A proline, next to a glycine on an exposed strand, marks this site on the Dr hemagglutinin structural subunit of Escherichia coli. The binder was an antibody Fv.

Target sequence: GFTPSGTTGTTKLTVTEECQVRVGDLTVAKTRGQLTDAAPIGPVTVQALGCDARQVALKADTDNFEQGKFFLISDNNRDKLYVNIRPTDNSAWTTDNGVFYKNDVGSWGGIIGIYVDGQQTNTPPGNYTLTLTGGYWAK

Starting Fv: VH: QVQLVQSGAEVKKPGASVKVSCKASGYTFEFIQIHWVRQAPGQGLEWMGYIFIQIGFTKYNEKFKGKATMTSDTSASTAYMELSSLRSDDTAVYYCARGDDETHALEYWGQGTTVTVSS VL: DIVMTQSPSTLSASVGDRVTITCKASQSVSKYLAWYQQKPGKAPKLLISDASSLQSGVPSRFSGSGSGTEFTLTISSLQPDDFATYFCQQNKDYPYTFGQGTKLEIK

Co-folded model of the target and the binder:
Amino acid sequence: GFTPSGTTGTTKLTVTEECQVRVGDLTVAKTRGQLTDAAPIGPVTVQALGCDARQVALKADTDNFEQGKFFLISDNNRDKLYVNIRPTDNSAWTTDNGVFYKNDVGSWGGIIGIYVDGQQTNTPPGNYTLTLTGGYWAK
Amino acid sequence: QVQLVQSGAEVKKPGASVKVSCKASGYTFEFIQIHWVRQAPGQGLEWMGYIFIQIGFTKYNEKFKGKATMTSDTSASTAYMELSSLRSDDTAVYYCARGDDETHALEYWGQGTTVTVSS
Amino acid sequence: DIVMTQSPSTLSASVGDRVTITCKASQSVSKYLAWYQQKPGKAPKLLISDASSLQSGVPSRFSGSGSGTEFTLTISSLQPDDFATYFCQQNKDYPYTFGQGTKLEIK
């Protein structure tokens, strides 16, 4: 019979999708007066690898999208800074319920611009966050 | 008033390197995208790629990967392009240009930098 | 790569003439087509973006039209200042590509 007399080993394998969409971090500071309509907040880098047959997509957290609008939310969850999300090239993208996706298939690398949507110079001072997760769109 | 001012003409021997600068002024935006375009003598225009000055993000025309290296200095609002392992067919005028924020067409151009490679 | 083909390569014309330059793309570029004018020793100058949008400061005698794969630049009444080389450029897909150019010469 078997008598235990040693240690246990474990084998782990992580299996991932081939299409990987990486979204860069952006940390910027703006004064209230800089939050004018269409003012750039800054660039978000996007790198899609292995996505030749996929529509590259960015999904906003549920706390960052409501009724057709994207926004950064304050740490206390009280205040919103509304923004538009646009590519910095002529690639065509569509927004569907908090998902911003490229209309054509294919790996894409570039910059997504975040812009103030409407005059918001009265935004209360504080830390505001928008979380975007990279992925691909199906349907 | 938006201006792009490039560094002066260069004469180089084959195998050398050259670094061309493009200083952007007259902007109040932090979101400056600079494209590089080359024009060989008597020839048309070729898009080489772009750089966002403030973050150093680059996109290259595949034809020029390994030949051209784009960098930036955010504090100086300056884009650079280095050409390595120069050959005689790298002789050209090199332009920097700023893309329009909405159409992305090349709205403002530098004066051009002539690079001559001869033995 | 999207190949942009201009015609004609050289065009001779007189002051006052109406001239048309065409640009064909090897695949659809939608409206994402720009026209540039270049004079000898000078950088190109943007005339038209998005196929038909005239840049500020460009004379109204310049116009652009087309979409998809065929585009035209028209100068309705040629002036002495218009003798130059003209380039189309697609900026829909990377790499951005230019047509080979059309040299507009005085007759």

All structures and binding effects here are model predictions, so experiments might show something different. Binder residues carry VH or VL, unprefixed residues are the target's, and numbering is sequential along each chain rather than by an antibody scheme.

At the start, VH Phe31 lay across that proline, Pro43, and its surroundings, while CDR-H2 gathered around Ile111. VH His104 and the light chain met the Thr88 to Asn90 loop, and VH Glu30 formed a salt bridge with Lys30. Each design was built on and compared with the best so far, called the reference.

With VH Phe31Leu/Phe57Tyr and VL Tyr96Trp, predicted binding stayed put. Leucine kept Pro40 and Pro43 but gave up Gly42, Thr88, Ile111, Gly113 and Tyr115. The new tyrosine hydrogen-bonded to the Gly109 and Gly110 backbone, perhaps compensating, while the tryptophan found no lasting contact.

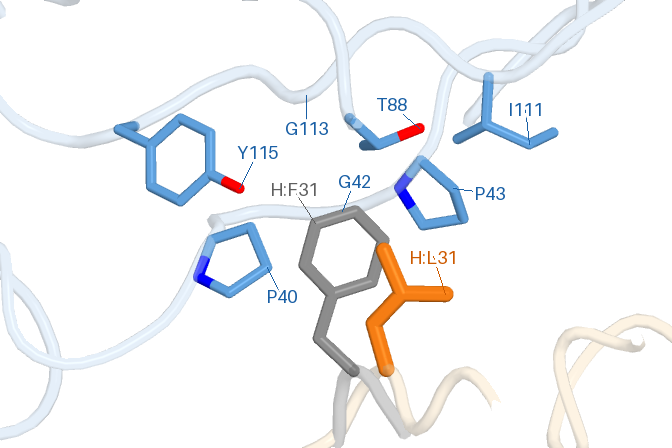
VH Phe31Leu near Pro40, Pro43 and Tyr115, with the old side chain gray, the new one orange and target residues blue. Each close-up shows one of several predicted models, with close polar atoms joined by dashes; the description keeps to bonds found in a majority of the models.

VH Phe52Asn with VL Tyr32Ser seemed binding-neutral in the model. Asparagine held Ile111 but left Thr88, which gained a hydrogen bond from VH Gln33, and serine still touched Asn90. A new salt bridge from VL Lys92 to Asp104 may have offset the lost one to Lys30.

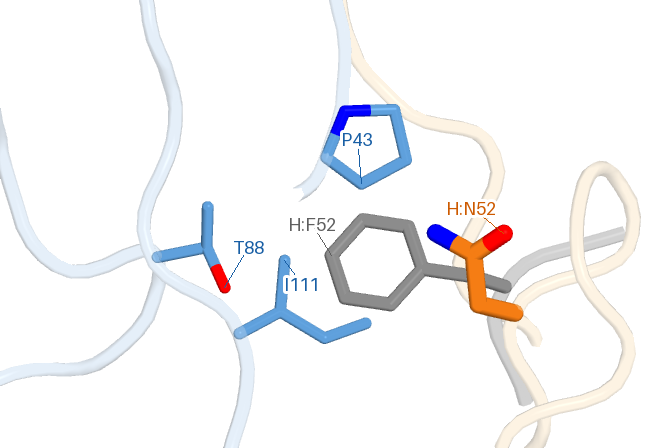
VH Phe52Asn beside Pro43, Thr88 and Ile111.

With VH Phe57Asn and VL Tyr32Thr in place, predicted engagement was worse than the reference's. Threonine still met Asn90, but asparagine reached only Ile111, where the ring had also covered Thr45 and Gly110. That stretch may prefer a broad aromatic face.

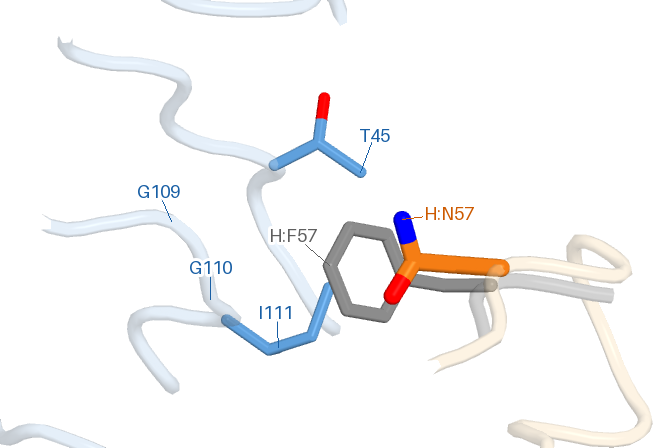
VH Phe57Asn beside Thr45, Gly110 and Ile111.

Given VH Phe31Met/Phe57Ile/His104Asn, the model expected greatly diminished binding. Methionine lost Thr88, Ile111 and Gly113, isoleucine lost Gly110, and asparagine replaced histidine's packing along Thr88 to Asn90 with hydrogen bonds. The bond from VH Lys59 to the Gly109 backbone also went, so the blame could not be placed on one mutation.

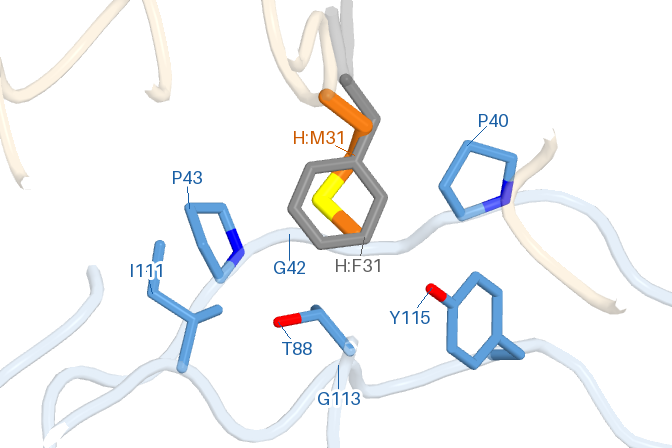
VH Phe31Met near Pro40, Gly42, Pro43 and Tyr115.

Against the reference, VH Phe31Leu/Phe52Tyr ranked lower for predicted binding. Leucine touched only Pro43, and the Lys30 salt bridge disappeared. Tyrosine kept Ile111 and traded packing against Thr88 for a hydrogen bond, apparently too little to make up the difference.

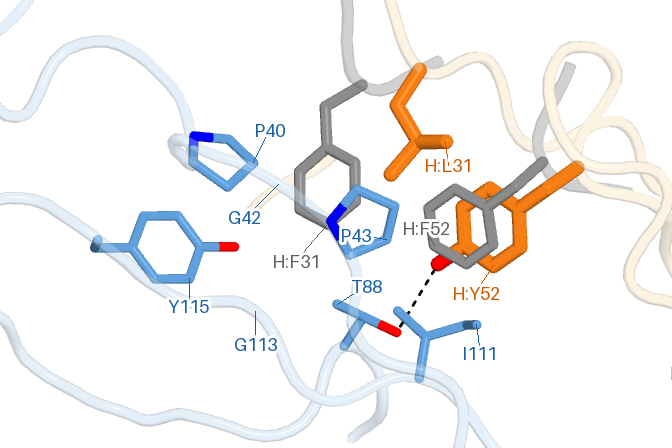
VH Phe31Leu/Phe52Tyr with Pro43, Thr88 and Ile111.

Computed binding held about level with VH Phe31Leu and VL Ser52Thr/Tyr96Trp. Leucine covered just Gly42 and Pro43, neither new VL residue settled against the target, and the Lys30 salt bridge was lost. The contacts did not explain why this was tolerated.

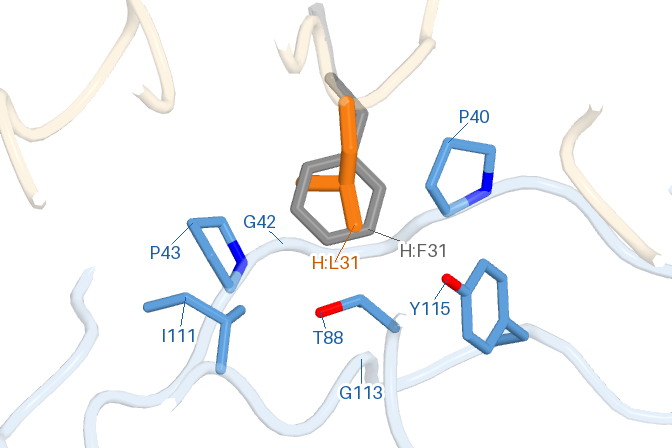
VH Phe31Leu beside Gly42, Pro43 and Tyr115.

VH Phe52Leu/Gln54Tyr/Gly99Gln seemed to help predicted binding. Leucine kept Ile111 and exchanged Thr88 for Pro43. The other two positions had made no stable contact, but now tyrosine lay against Pro43 and glutamine hydrogen-bonded to the Thr88 backbone. VH Gln33 also bonded to Thr88. Enclosing the nonpolar proline ring while satisfying the loop's polar groups plausibly helped, though no mutation was tested alone. All three went forward in the new reference.

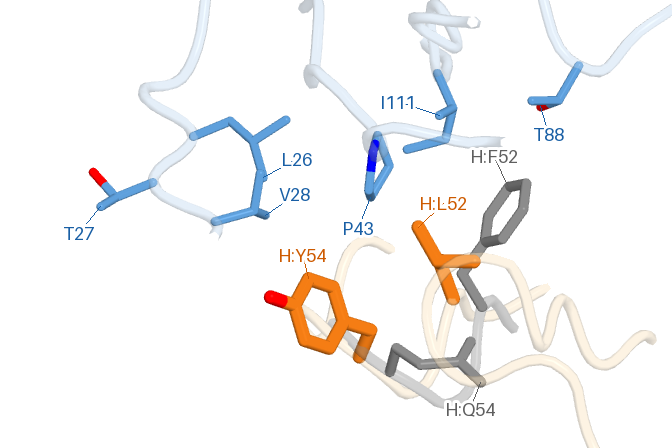
VH Phe52Leu/Gln54Tyr around Pro43, Thr88 and Ile111.

Carrying VH Phe31Leu and VL Tyr32His/Tyr96Trp, the Fv was predicted to engage the target less well than this reference. Histidine added a hydrogen bond to Asn90, but leucine lost Thr88 and Gly113, and tryptophan dropped a glancing contact with Asp89. Even a new salt bridge from VH Glu102 to Arg86 did not rescue the design.

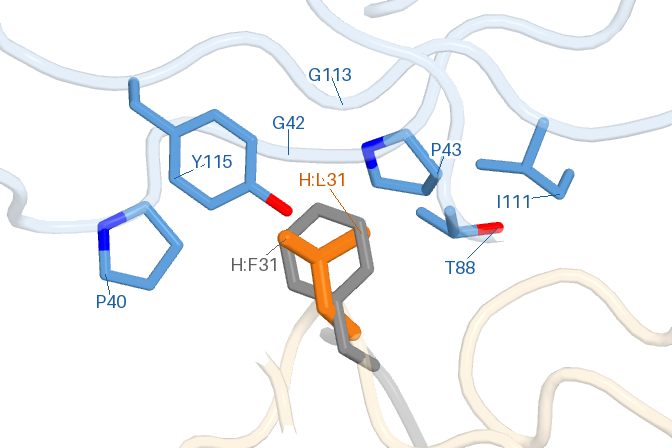
VH Phe31Leu with Pro43, Thr88 and Gly113.

For VH Gln33Ile/Phe57Tyr with VL Tyr96Trp, the model expected weaker binding. Isoleucine replaced the Thr88 hydrogen bond with nonpolar contact, and tyrosine bonded to the Gly110 backbone while leaving Gln47 and Gly109. Tryptophan again sat idle. Losses elsewhere may have mattered, as the Lys30 salt bridge broke and VH Phe31 slipped off Thr88 and Gly113.

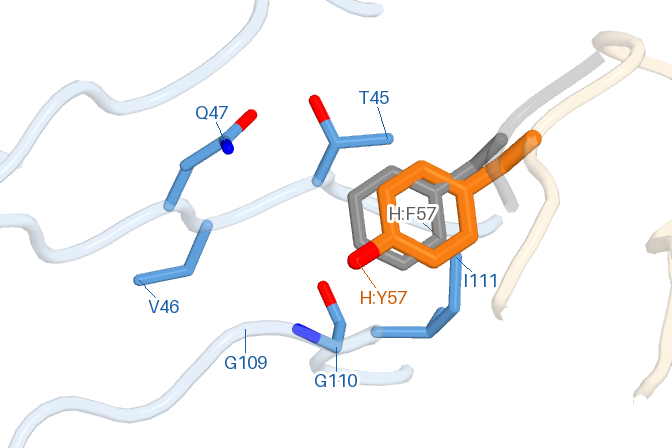
VH Phe57Tyr beside Thr45, Gln47, Gly110 and Ile111.

Benchmarked against the reference, VH Tyr50Gln/Gln99Ser/His104Tyr ranked lower for computed binding. Glutamine lost a faint contact with Gly109 to Ile111, and serine was presumably too short to reach the Thr88 backbone. Tyrosine bonded to Arg86 and the Pro87 backbone in place of histidine's partners, Thr88 and Asn90, while VL Tyr94 let go of Asp89.

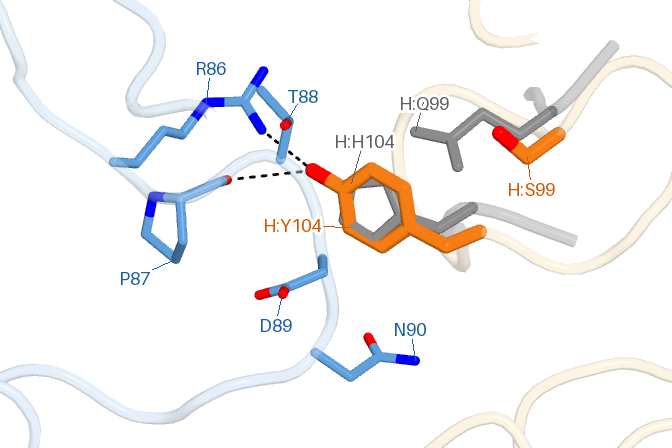
VH Gln99Ser/His104Tyr along Arg86 to Asn90.

With VH Tyr54Leu/Lys59Thr/His104Asn, predicted binding went down sharply. Leucine still touched Pro43, but the short threonine lost lysine's hydrogen bond to the Gly109 backbone. Asparagine held Asp89 and Asn90 but not Thr88, and VL Asp93 came close to the like-charged Asp104. As in the earlier steep drop, VH His104Asn coincided with loss of the Gly109 bond, so their effects stayed entangled.

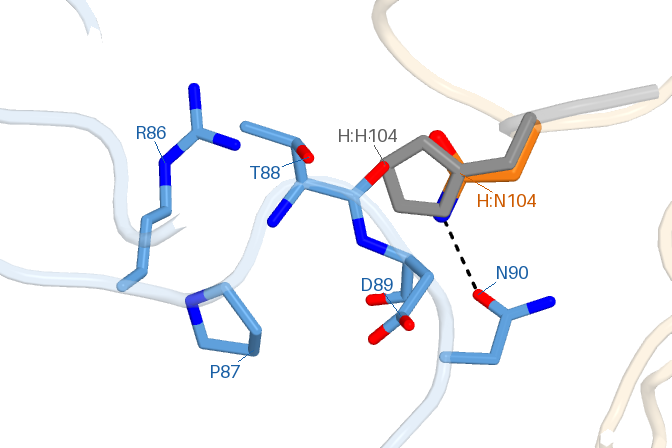
VH His104Asn beside Thr88, Asp89 and Asn90.

VH Phe31Met/Phe57Tyr with VL Tyr32His appeared to help binding in the model, and became the reference. Methionine kept Pro40, Gly42, Pro43 and Tyr115, though not Thr88 or Gly113. Tyrosine added a hydrogen bond to the Gly110 backbone and histidine one to Asn90, both rings still lying against the target. Each mutation had appeared in a losing design, which suggests that their value depended on the accompanying residues.

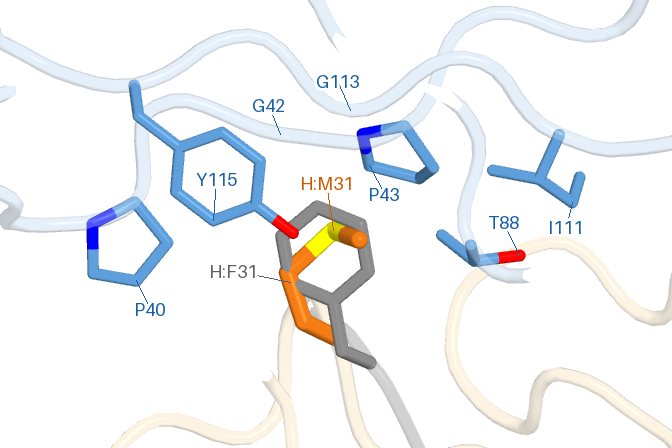
VH Phe31Met with Pro40, Gly42, Pro43 and Tyr115.

With VH Phe29Asn/Gln33Ile in place, modelled engagement was slightly better, and both were carried forward. Asparagine reached Pro40, where phenylalanine had made no lasting contact. Isoleucine again swapped the Thr88 hydrogen bond for packing, which threonine's methyl group allows. This time the Lys30 salt bridge survived, and VH Met31 extended to Gly113.

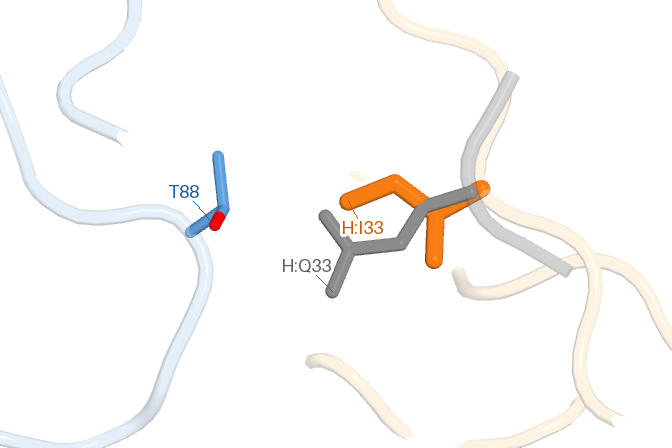
VH Gln33Ile next to Thr88.

Given VH Asn29Asp/Leu52Phe/Asp101Glu, expected binding was diminished. Aspartate only grazed Pro40, and glutamate lost the backbone hydrogen bond that VH Asp101 had made to Arg86. Phenylalanine gained Thr88, but VH Ile33 lost it and VH Met31 left Gly113 and Tyr115, possibly through crowding.

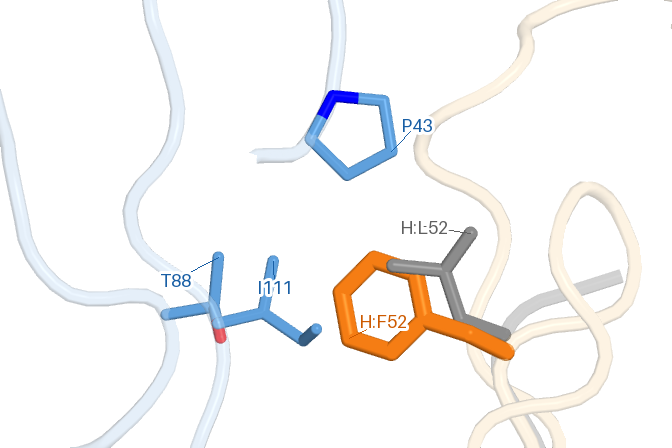
VH Leu52Phe among Pro43, Thr88 and Ile111.

Set against the reference, VH Met31Phe/Tyr54Phe with VL His32Tyr ranked lower for predicted binding. VH Phe31 added Thr88 and VH Phe54 kept Pro43, so nonpolar coverage there held up. The cost may have been polar, since VL Tyr32 lacked histidine's hydrogen bond to Asn90, and the bonds from VH Asp101 to Arg86 and VH His104 to Asp89 also vanished.

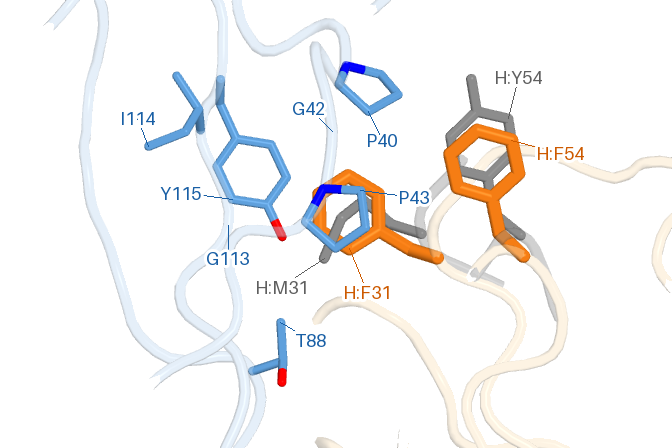
VH Met31Phe/Tyr54Phe near Pro40, Pro43, Thr88 and Tyr115.

Computed binding fell with VH Ile55Tyr/Thr103Gln. Tyrosine touched Pro43 as isoleucine had, and glutamine, like threonine, merely brushed Asn90. Meanwhile VH Met31 lost Gly113 and Tyr115 and VH Ile33 lost Thr88, hinting that the added bulk displaced them.

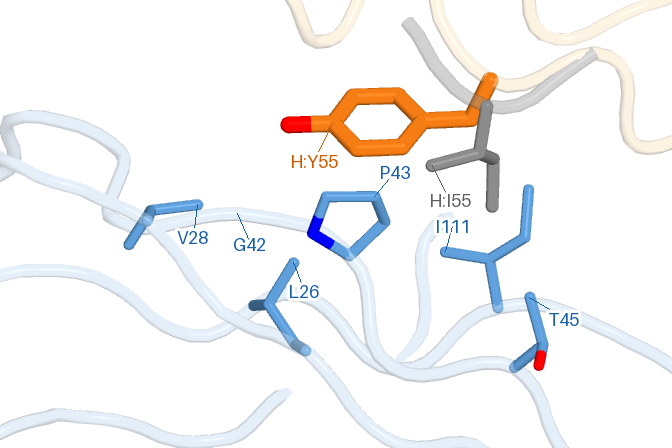
VH Ile55Tyr near Leu26, Pro43 and Thr45.

VH Met31Leu/Asp101Glu looked neutral for predicted binding, so the reference stood. Here leucine matched all of methionine's contacts, which suggests that its earlier short reach depended on its surroundings. Glutamate again lost the Arg86 bond, perhaps balanced by a new one from VH Tyr57 to the Gly109 backbone.

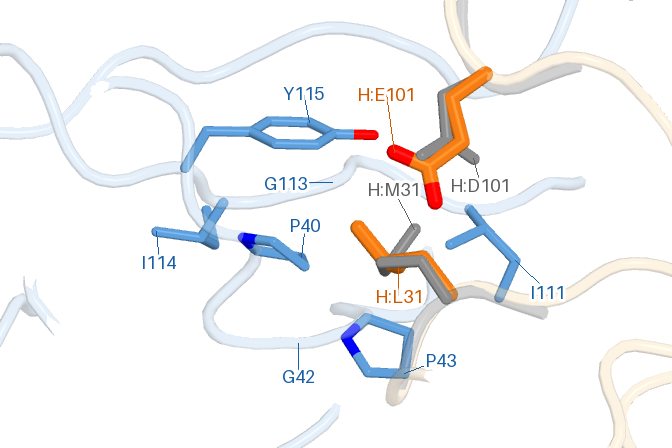
VH Met31Leu/Asp101Glu with Pro40, Pro43, Gly113 and Tyr115.

With VH Asn29Trp/Glu30Lys/Ile55Phe, the target was predicted to be engaged far worse. Tryptophan kept Pro40 and phenylalanine added Leu26, but the charge reversal removed the Lys30 salt bridge. VH Tyr54 also left Pro43, and VH Met31 left Gly113 and Tyr115. Charge and bulk may both have contributed, outweighing new bonds from VH Asp101 to Arg86 and Tyr115.

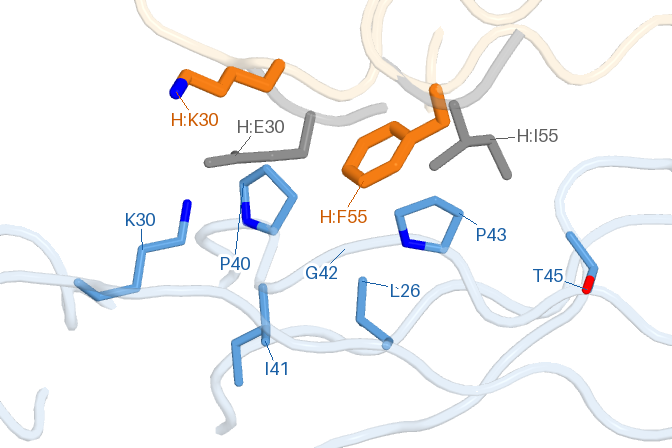
VH Glu30Lys/Ile55Phe near Leu26, Lys30 and Pro43.

The best design overall carried VH Phe29Asn/Phe31Met/Gln33Ile/Phe52Leu/Gln54Tyr/Phe57Tyr/Gly99Gln and VL Tyr32His. It ranked far above the start for predicted binding, and its interface was modelled with confidence.

Final Fv: VH: QVQLVQSGAEVKKPGASVKVSCKASGYTNEMIIIHWVRQAPGQGLEWMGYILIYIGYTKYNEKFKGKATMTSDTSASTAYMELSSLRSDDTAVYYCARQDDETHALEYWGQGTTVTVSS VL: DIVMTQSPSTLSASVGDRVTITCKASQSVSKHLAWYQQKPGKAPKLLISDASSLQSGVPSRFSGSGSGTEFTLTISSLQPDDFATYFCQQNKDYPYTFGQGTKLEIK

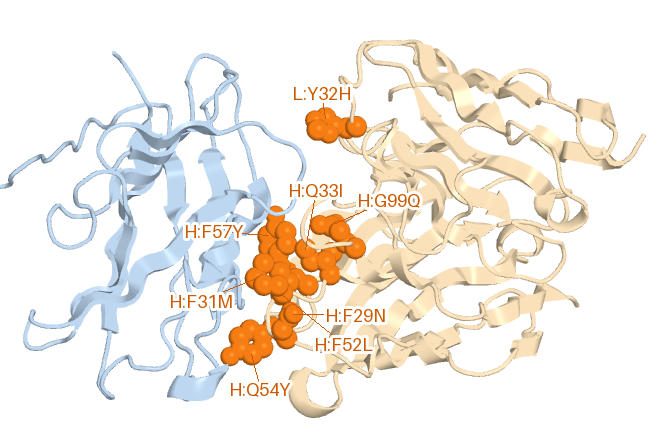
The whole final complex, with the target pale blue, the binder pale orange and side chains that differ from the start as orange spheres.

For this target, the predictions favored nonpolar cover around Pro43 and Ile111, edged with hydrogen bonds. Mutations always came in groups, so the preferences at single positions are inferences. VH 31 suited a hydrophobic side chain spanning Pro40, Pro43 and Tyr115, with methionine and leucine comparable in the final setting. VH Leu52, Tyr54 and Ile55 enclosed Pro43, and VH 57 did best as an aromatic over Gly110 and Ile111. The Thr88 to Asn90 loop was best served by hydrogen-bonding partners, namely VH Gln99 and His104 and VL His32, Asn91 and Tyr94, with VH Ile33 resting against Thr88.

The predictions also favored keeping an acid at VH 30 opposite Lys30 and a long hydrogen-bond donor at VH 59 for the Gly109 backbone. They argued against aromatics at VH 55, nonaromatic residues at VH 57, shortening VH Lys59 or VH Gln99, replacing VH His104, and putting a positive charge at VH 30.